# Designing a minibinder for a Bacillus SMI1 / KNR4 family protein

The target is an SMI1 / KNR4 family protein from Bacillus.

Target sequence: MQNTIILKSLDSLKQRLSKANNKLNLQNEQGNTSTVTCSFNSPVEQREIKSFENNTEWTLPIDYKIFLQQHNGARIFEMLLEGDINIGGGISIFSLNEIEVTHSNLQLPKDVYPIAHVHENYLVVDNSKARSNSPDYLLLGDDILDLHPLHSNFEIFLDRYIVSQGSSFWRWNMYTAAEYYKINTTEN

Starting binder: LKKYPGFDSRQVQKIHEYLVEEYGDVDPDYIQDLIDAVAVRAQTLLELFEEVLALVEAYRAANS

Every structure and binding outcome here is predicted by computer, not measured.

## The binder's opening loop and helices

Problem: In the starting binder, our parent sequence, loop residue Asp8 rests against the target's like-charged Glu120, and Leu45 in helix 3 meets the target's Met79 and Ile87. What is the predicted effect of the binder substitutions D8I/L45F?

Solution: Strongly negative. The candidate has no reliable bound structure, so contacts cannot show which substitution is responsible. The parent sequence stays until a candidate improves on it.

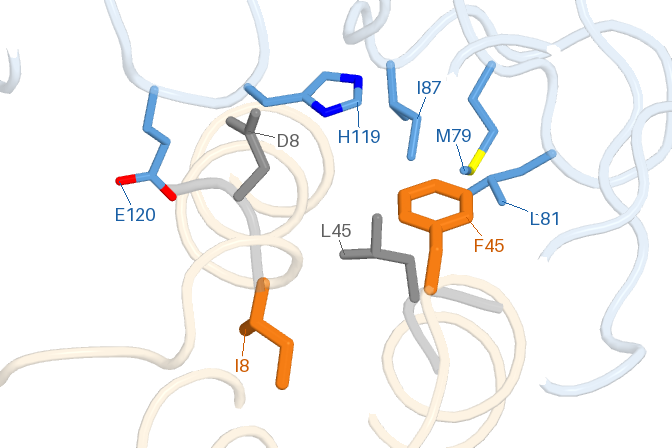
D8I/L45F is overlaid on the parent pose near target Met79, Ile87 and Glu120, with old side chains gray, new ones orange and target residues blue. Only one of the repeated predictions is pictured each time, with dashes for its possible hydrogen bonds; the text counts only contacts that most of the models share.

Problem: Binder loop residue Phe7 only grazes target Glu120, while Leu45 lies against target Met79 and Ile87. Does F7W/L45M weaken predicted binding?

Solution: Yes, it does. Both new residues keep their predecessors' contacts. Binder Ser9 gains a hydrogen bond to Glu120 as Asp8 stops packing there, which does not clearly explain the decline.

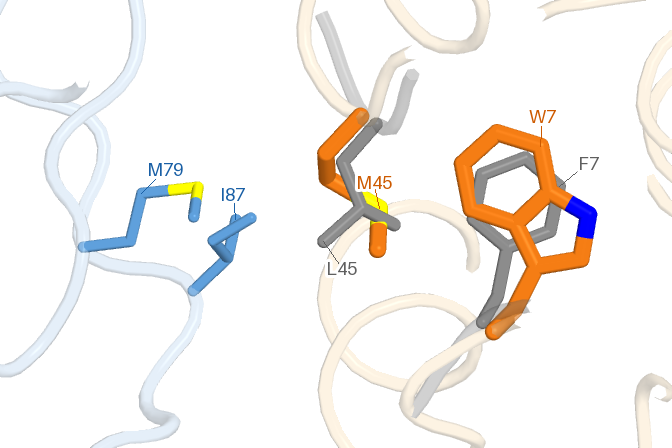
F7W/L45M is shown with target Met79 and Ile87.

Problem: Binder Gln11, in helix 1, lies along target Ile87, Gly88 and Gly89 and hydrogen-bonds to the Gly88 backbone. Phe7 is peripheral. Does F7N/Q11S hurt or help predicted binding?

Solution: It hurts badly, leaving no dependable pose. Serine may be too short to reach the backbone, though F7N could contribute.

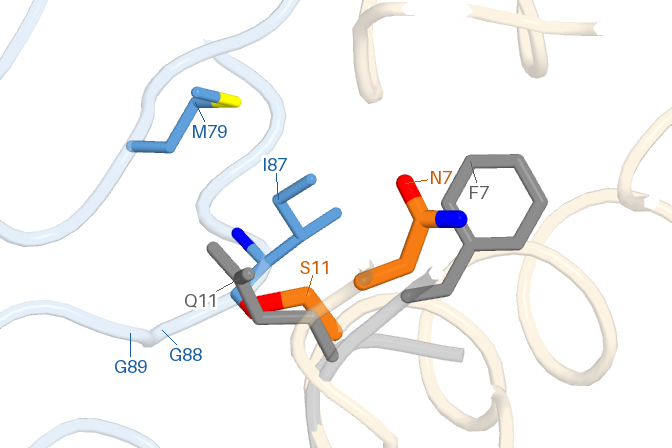
F7N/Q11S is shown with target Ile87, Gly88 and Gly89.

Problem: Binder Asp8 adjoins target Glu120, and Gln11 bonds to the target's Gly88 backbone. How is D8Y/Q11R expected to affect binding?

Solution: Negatively, and by a wide margin. The model finds no convincing placement. Glycines expose the backbone to close approach, and arginine may fit there less neatly than glutamine, but its effect is not isolated.

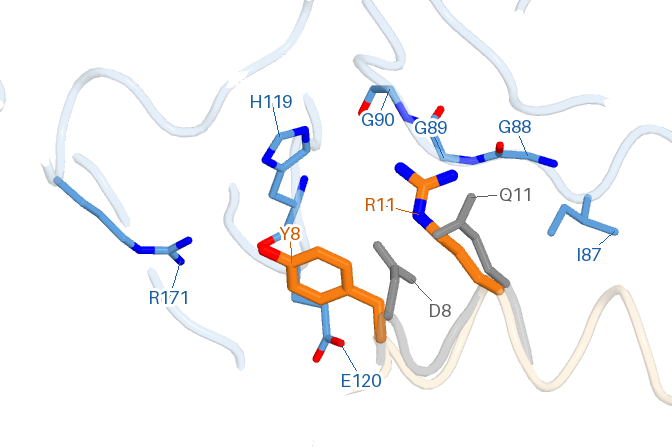
D8Y/Q11R is overlaid on the parent pose near target Gly88, Gly89 and Glu120.

Problem: Binder Tyr18, in helix 1, covers target Ile85, and Glu50, in helix 3, sits near the like-charged target Glu82. Is Y18V/E50V predicted to make a weaker binder?

Solution: Yes, weaker. Val18 still meets Ile85, and Val50 just brushes Glu82. Removing a repulsion should help, so the smaller hydrophobic surface at position 18 is the likelier cost.

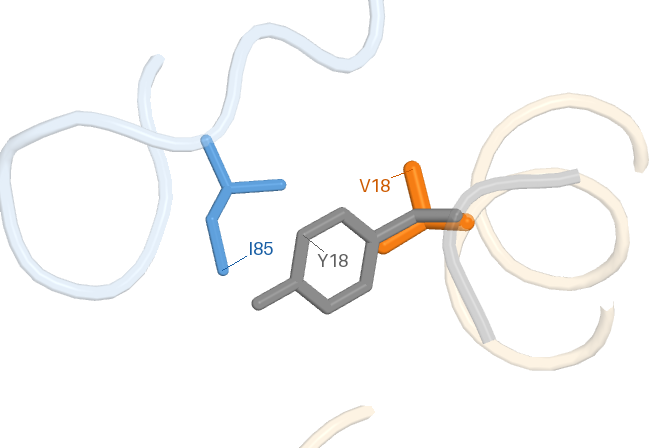
Y18V is shown beside target Ile85.

## Around the target's histidines

Problem: Binder Arg10, in helix 1, hydrogen-bonds to target His117 and Tyr122 and leans on His117. Binder Glu57 has no lasting target contact. Say whether R10F/E57R hurts or helps modelled binding.

Solution: Neither, so the parent sequence stays. Phe10 packs against His117 and Glu120, perhaps compensating for the lost hydrogen bonds, while Arg57 remains uninvolved. At Glu120, binder Ser9 gains a hydrogen bond and Lys3 loses a salt bridge.

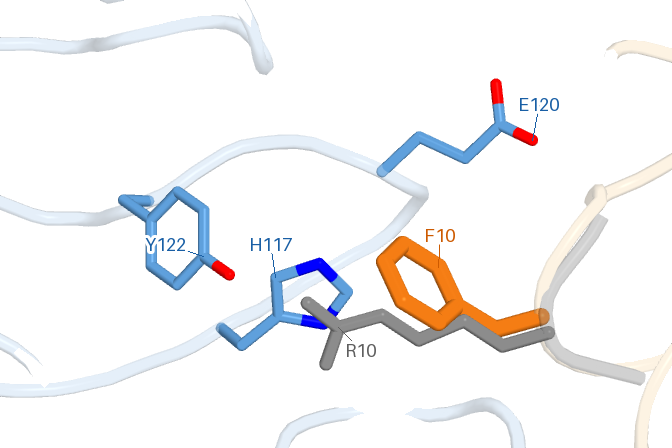
R10F is shown with target His117, Glu120 and Tyr122.

Problem: Binder Asp8 crowds target Glu120 with a like charge, and Leu46, in helix 3, touches target Leu81. What is the predicted effect of D8E/L46E?

Solution: Positive, and this candidate becomes the parent sequence. Glu8 packs against target His119 and Glu120 without the close repulsion, probably because its extra length lets the charge sit elsewhere. Glu46 retains the Leu81 contact. Binder Ser9 also gains a hydrogen bond to Glu120, and Glu50 no longer crowds target Glu82. The credit cannot be divided between the substitutions.

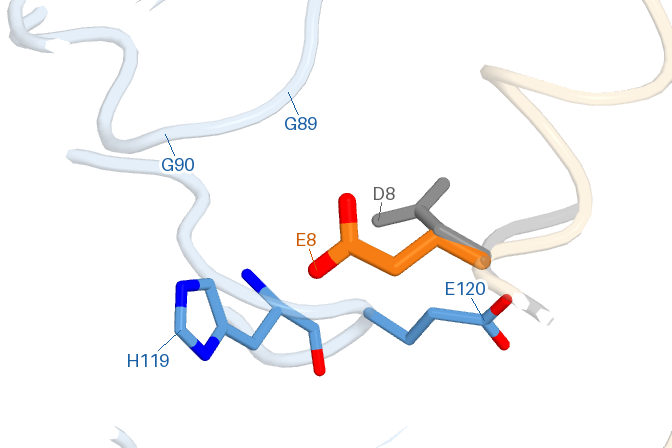
D8E is shown with target His119 and Glu120.

## The target's hydrophobic strands and their borders

Problem: In helix 3, binder Phe49 spans target Leu81, Glu82 and Ile85, while Leu45 meets target Met79 and Ile87. Does L45M/F49I weaken predicted binding?

Solution: Yes, severely. Met45 keeps the old contacts, but Ile49 reaches only Leu81. A compact, branched side chain apparently cannot cover what the ring did.

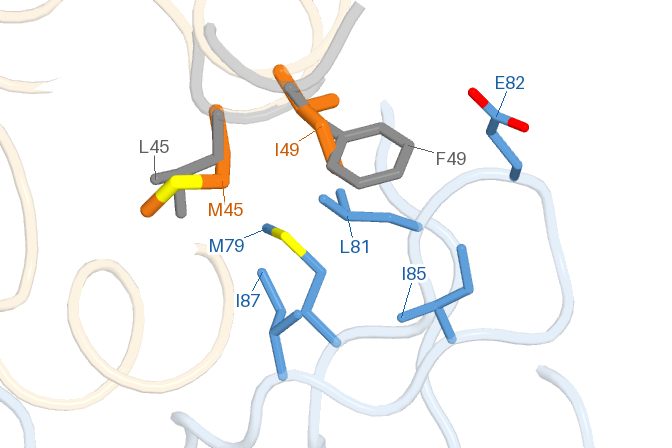
L45M/F49I is shown with target Met79, Leu81, Glu82, Ile85 and Ile87.

Problem: In helix 1, binder Arg10 bonds to target His117 and Tyr122, and Lys14 lies across target Ile87. Is R10S/K14W expected to hurt or help binding?

Solution: It hurts. Trp14 stays on Ile87, but Ser10 merely skims Ile87 and target Glu120. Unlike phenylalanine, serine probably offers too little surface to replace arginine. Binder Lys3 also loses its salt bridge to target Asp143, although Lys2 gains one to Glu120.

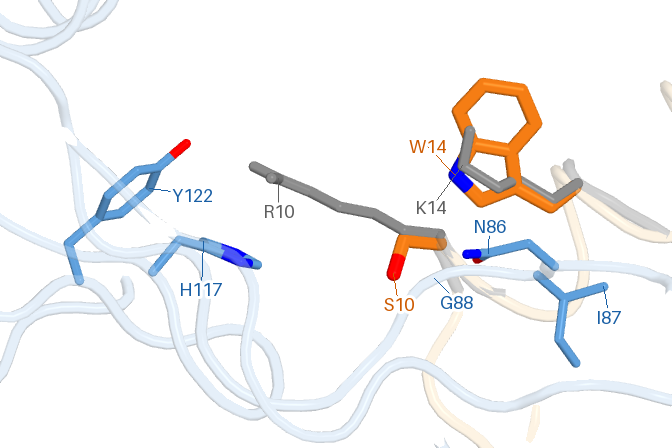
R10S/K14W is shown with target Ile87, His117 and Tyr122.

Problem: Binder Ile15, in helix 1, nestles against target Leu81 and Ile87, and Tyr18 covers target Ile85. What effect is I15M/Y18M predicted to have?

Solution: A strongly negative one. Met18 still reaches Ile85, but Met15 scarcely meets either partner, and binder Leu45 loses Ile87. Flexible methionines may fill this patch less snugly despite being hydrophobic.

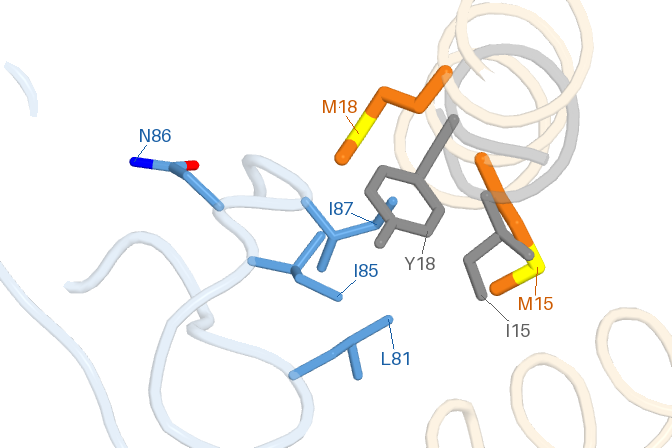
I15M/Y18M is shown with target Leu81, Ile85 and Ile87.

Problem: Binder Arg10 engages target His117 and Tyr122, while Lys14 rests on target Ile87. Does R10H/K14Y make a weaker binder in the model?

Solution: Yes, much weaker, with no trustworthy pose. Rings at either position have kept contact in earlier candidates, so bulk alone is an inadequate explanation, and the cause remains unclear.

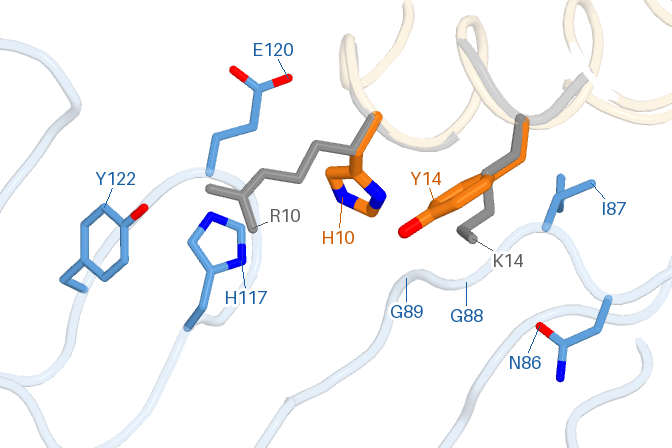
R10H/K14Y is overlaid on the parent pose near target Ile87, His117 and Tyr122.

Problem: Binder Leu45 contacts target Met79 and Ile87, and Phe49 stretches across target Leu81, Glu82 and Ile85. Does L45N/F49I hurt or help computed binding?

Solution: It hurts greatly. Asn45 touches Met79, Leu81 and Ile87, but brings a polar amide to a greasy surface. Ile49 again retains only Leu81, strengthening the suspicion that phenylalanine's coverage matters.

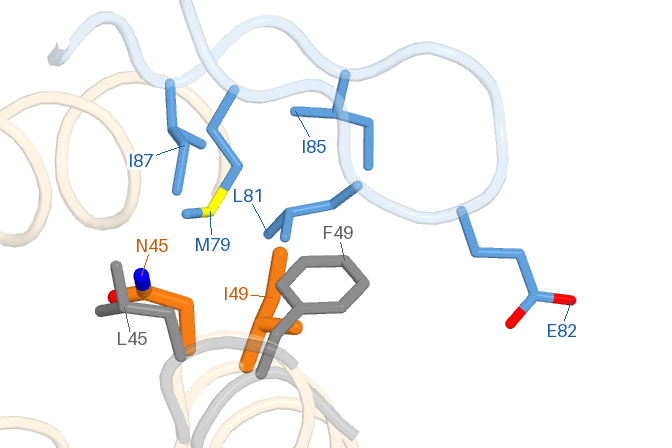
L45N/F49I is shown with target Met79, Leu81, Ile85 and Ile87.

Problem: Binder Leu45 and Phe49 together cover target Met79, Leu81, Glu82, Ile85 and Ile87. What is the expected effect of L45H/F49H on binding?

Solution: Sharply negative. His45 preserves leucine's contacts, but His49 holds only Leu81, suggesting that a smaller, polar ring is a poor stand-in. Binder Glu46 gains a hydrogen bond to the Glu82 backbone, yet it and Glu50 now approach that residue's negative charge.

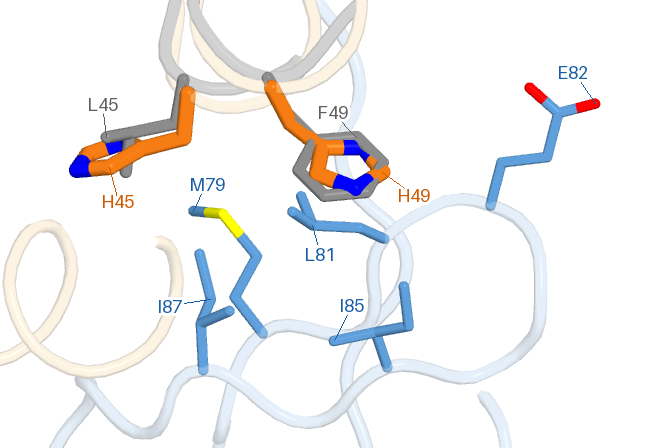
L45H/F49H is shown with target Met79, Leu81, Glu82 and Ile85.

Problem: Binder Lys14 and Tyr18 lie on target Ile87 and Ile85, respectively. Is K14Q/Y18L predicted to weaken binding?

Solution: Yes, it is. Gln14 keeps Ile87, while Leu18 only brushes target Ile85, Asn86 and Ile87. As with valine and methionine, the loss of tyrosine's broad ring may be responsible.

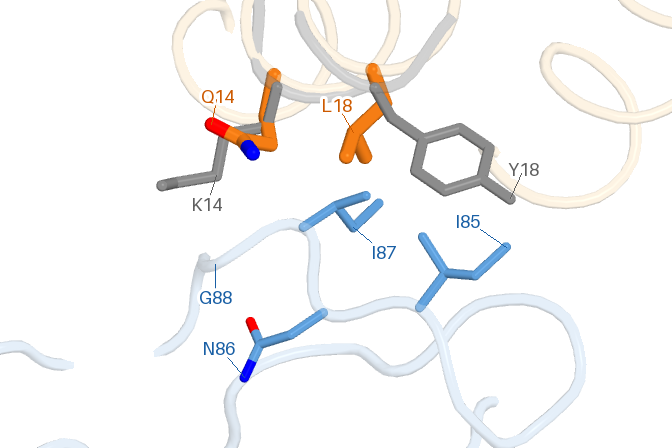
K14Q/Y18L is shown with target Ile85, Asn86 and Ile87.

## The target's glycines and acidic loops

Problem: Binder Glu8 rests on target His119 and Glu120, and Gln11 hydrogen-bonds to the target's Gly88 backbone. Say whether E8R/Q11N hurts or helps predicted binding.

Solution: It hurts considerably, and no credible pose emerges. Asparagine keeps the amide but shortens its reach. With the serine and arginine results, this suggests a precise fit for Gln11, though each had an accompanying substitution.

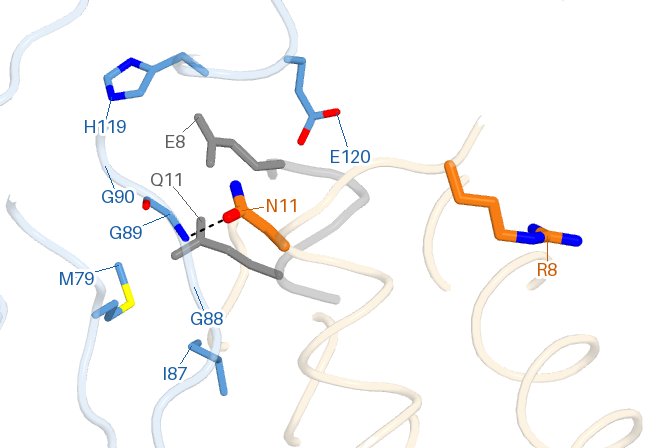
E8R/Q11N is shown with target Gly88, His119 and Glu120.

Problem: In helix 3, binder Leu45 meets target Met79 and Ile87, while Leu53 hardly reaches target Glu82. What is the predicted effect of L45Y/L53R?

Solution: Positive, giving a new parent sequence. Tyr45 keeps both contacts, and Arg53 forms a salt bridge with Glu82, although binder Glu50 is again near that acid. The charge pairing is a plausible source of the gain, but tyrosine may contribute. Position 45 can evidently accommodate a large ring, despite the D8I/L45F result.

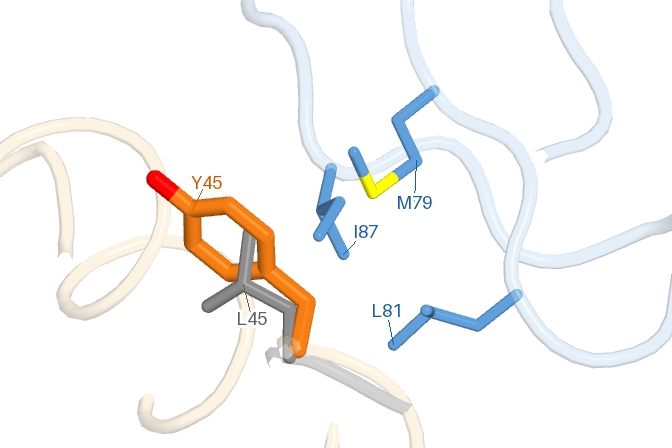
L45Y is shown with target Met79, Leu81 and Ile87.

Problem: Binder loop residue Lys3 forms salt bridges with target Glu120 and Asp143, as Arg53 does with target Glu82. Does K3D/R53Q weaken modelled binding?

Solution: Yes, it weakens it. Asp3 places a negative charge beside Asp143, and neutral Gln53 only grazes Glu82. Both losses of attraction probably matter.

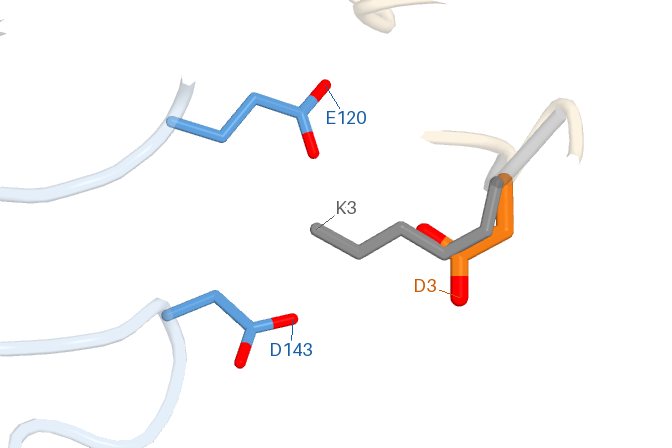
K3D is shown with target Glu120 and Asp143.

Problem: Binder Val40, in helix 2, has no persistent target contact, and Glu50 sits close to the like-charged target Glu82. Is V40E/E50R expected to hurt or help binding?

Solution: It helps, and the candidate becomes the parent sequence. Arg50 joins Arg53 in pairing with Glu82, while Glu40 makes no steady contact. Turning repulsion into attraction is the likely benefit, even though binder Glu46 now lies near Glu82.

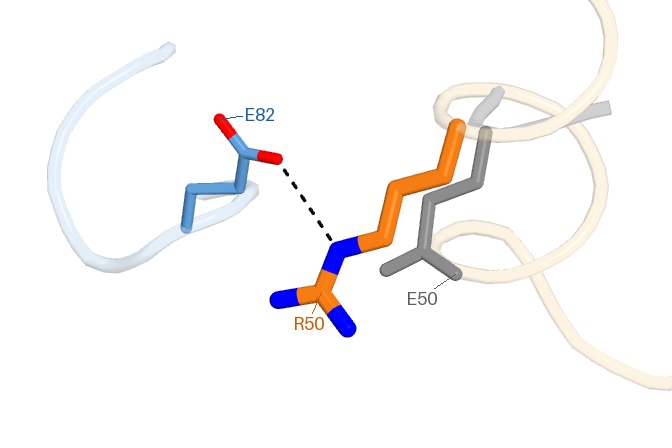
E50R is shown beside target Glu82.

## What the target asks of a binder

The best design carries D8E/V40E/L45Y/L46E/E50R/L53R. It has a confidently modelled interface and is predicted to bind far better than the starting binder.

Final binder: LKKYPGFESRQVQKIHEYLVEEYGDVDPDYIQDLIDAVAERAQTYEELFREVRALVEAYRAANS

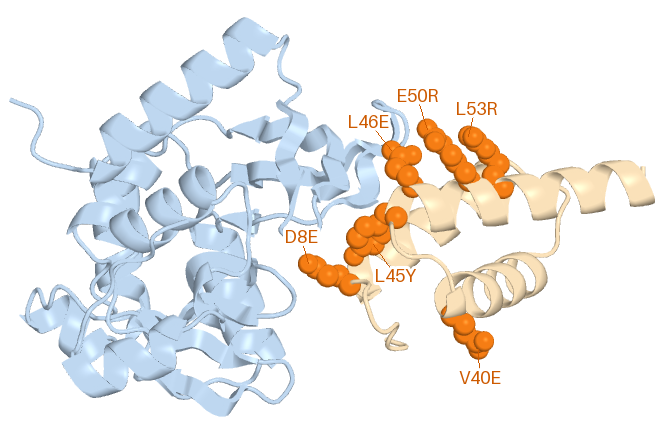
The final complex shows the target in pale blue, the binder in pale orange and the side chains changed from the start as orange spheres.

The predictions favor close hydrophobic coverage of the target's Met79, Leu81, Ile85 and Ile87. On the binder, that means branched Ile15, broad aromatic rings at Tyr18 and Phe49, the long side chain of Lys14, and tyrosine or leucine at position 45. Gln11 appears to supply the right length and amide for the target's Gly88 backbone. Binder position 10 seems to need a sizeable side chain against target His117, with arginine or phenylalanine both plausible.

Around this core, the predictions favor positive binder residues facing target acids: Lys3 toward Glu120 and Asp143, and Arg50 and Arg53 toward Glu82. Acidic residues can still fit, as binder Glu8 and Glu46 do, when they also pack against the target.

Since substitutions came in pairs, these preferences remain inferences. The predictions argue against replacing Gln11 or Ile15, giving up the large rings at positions 18 and 49, putting small polar groups on the hydrophobic patch, or trading salt bridges for neutral or like charges.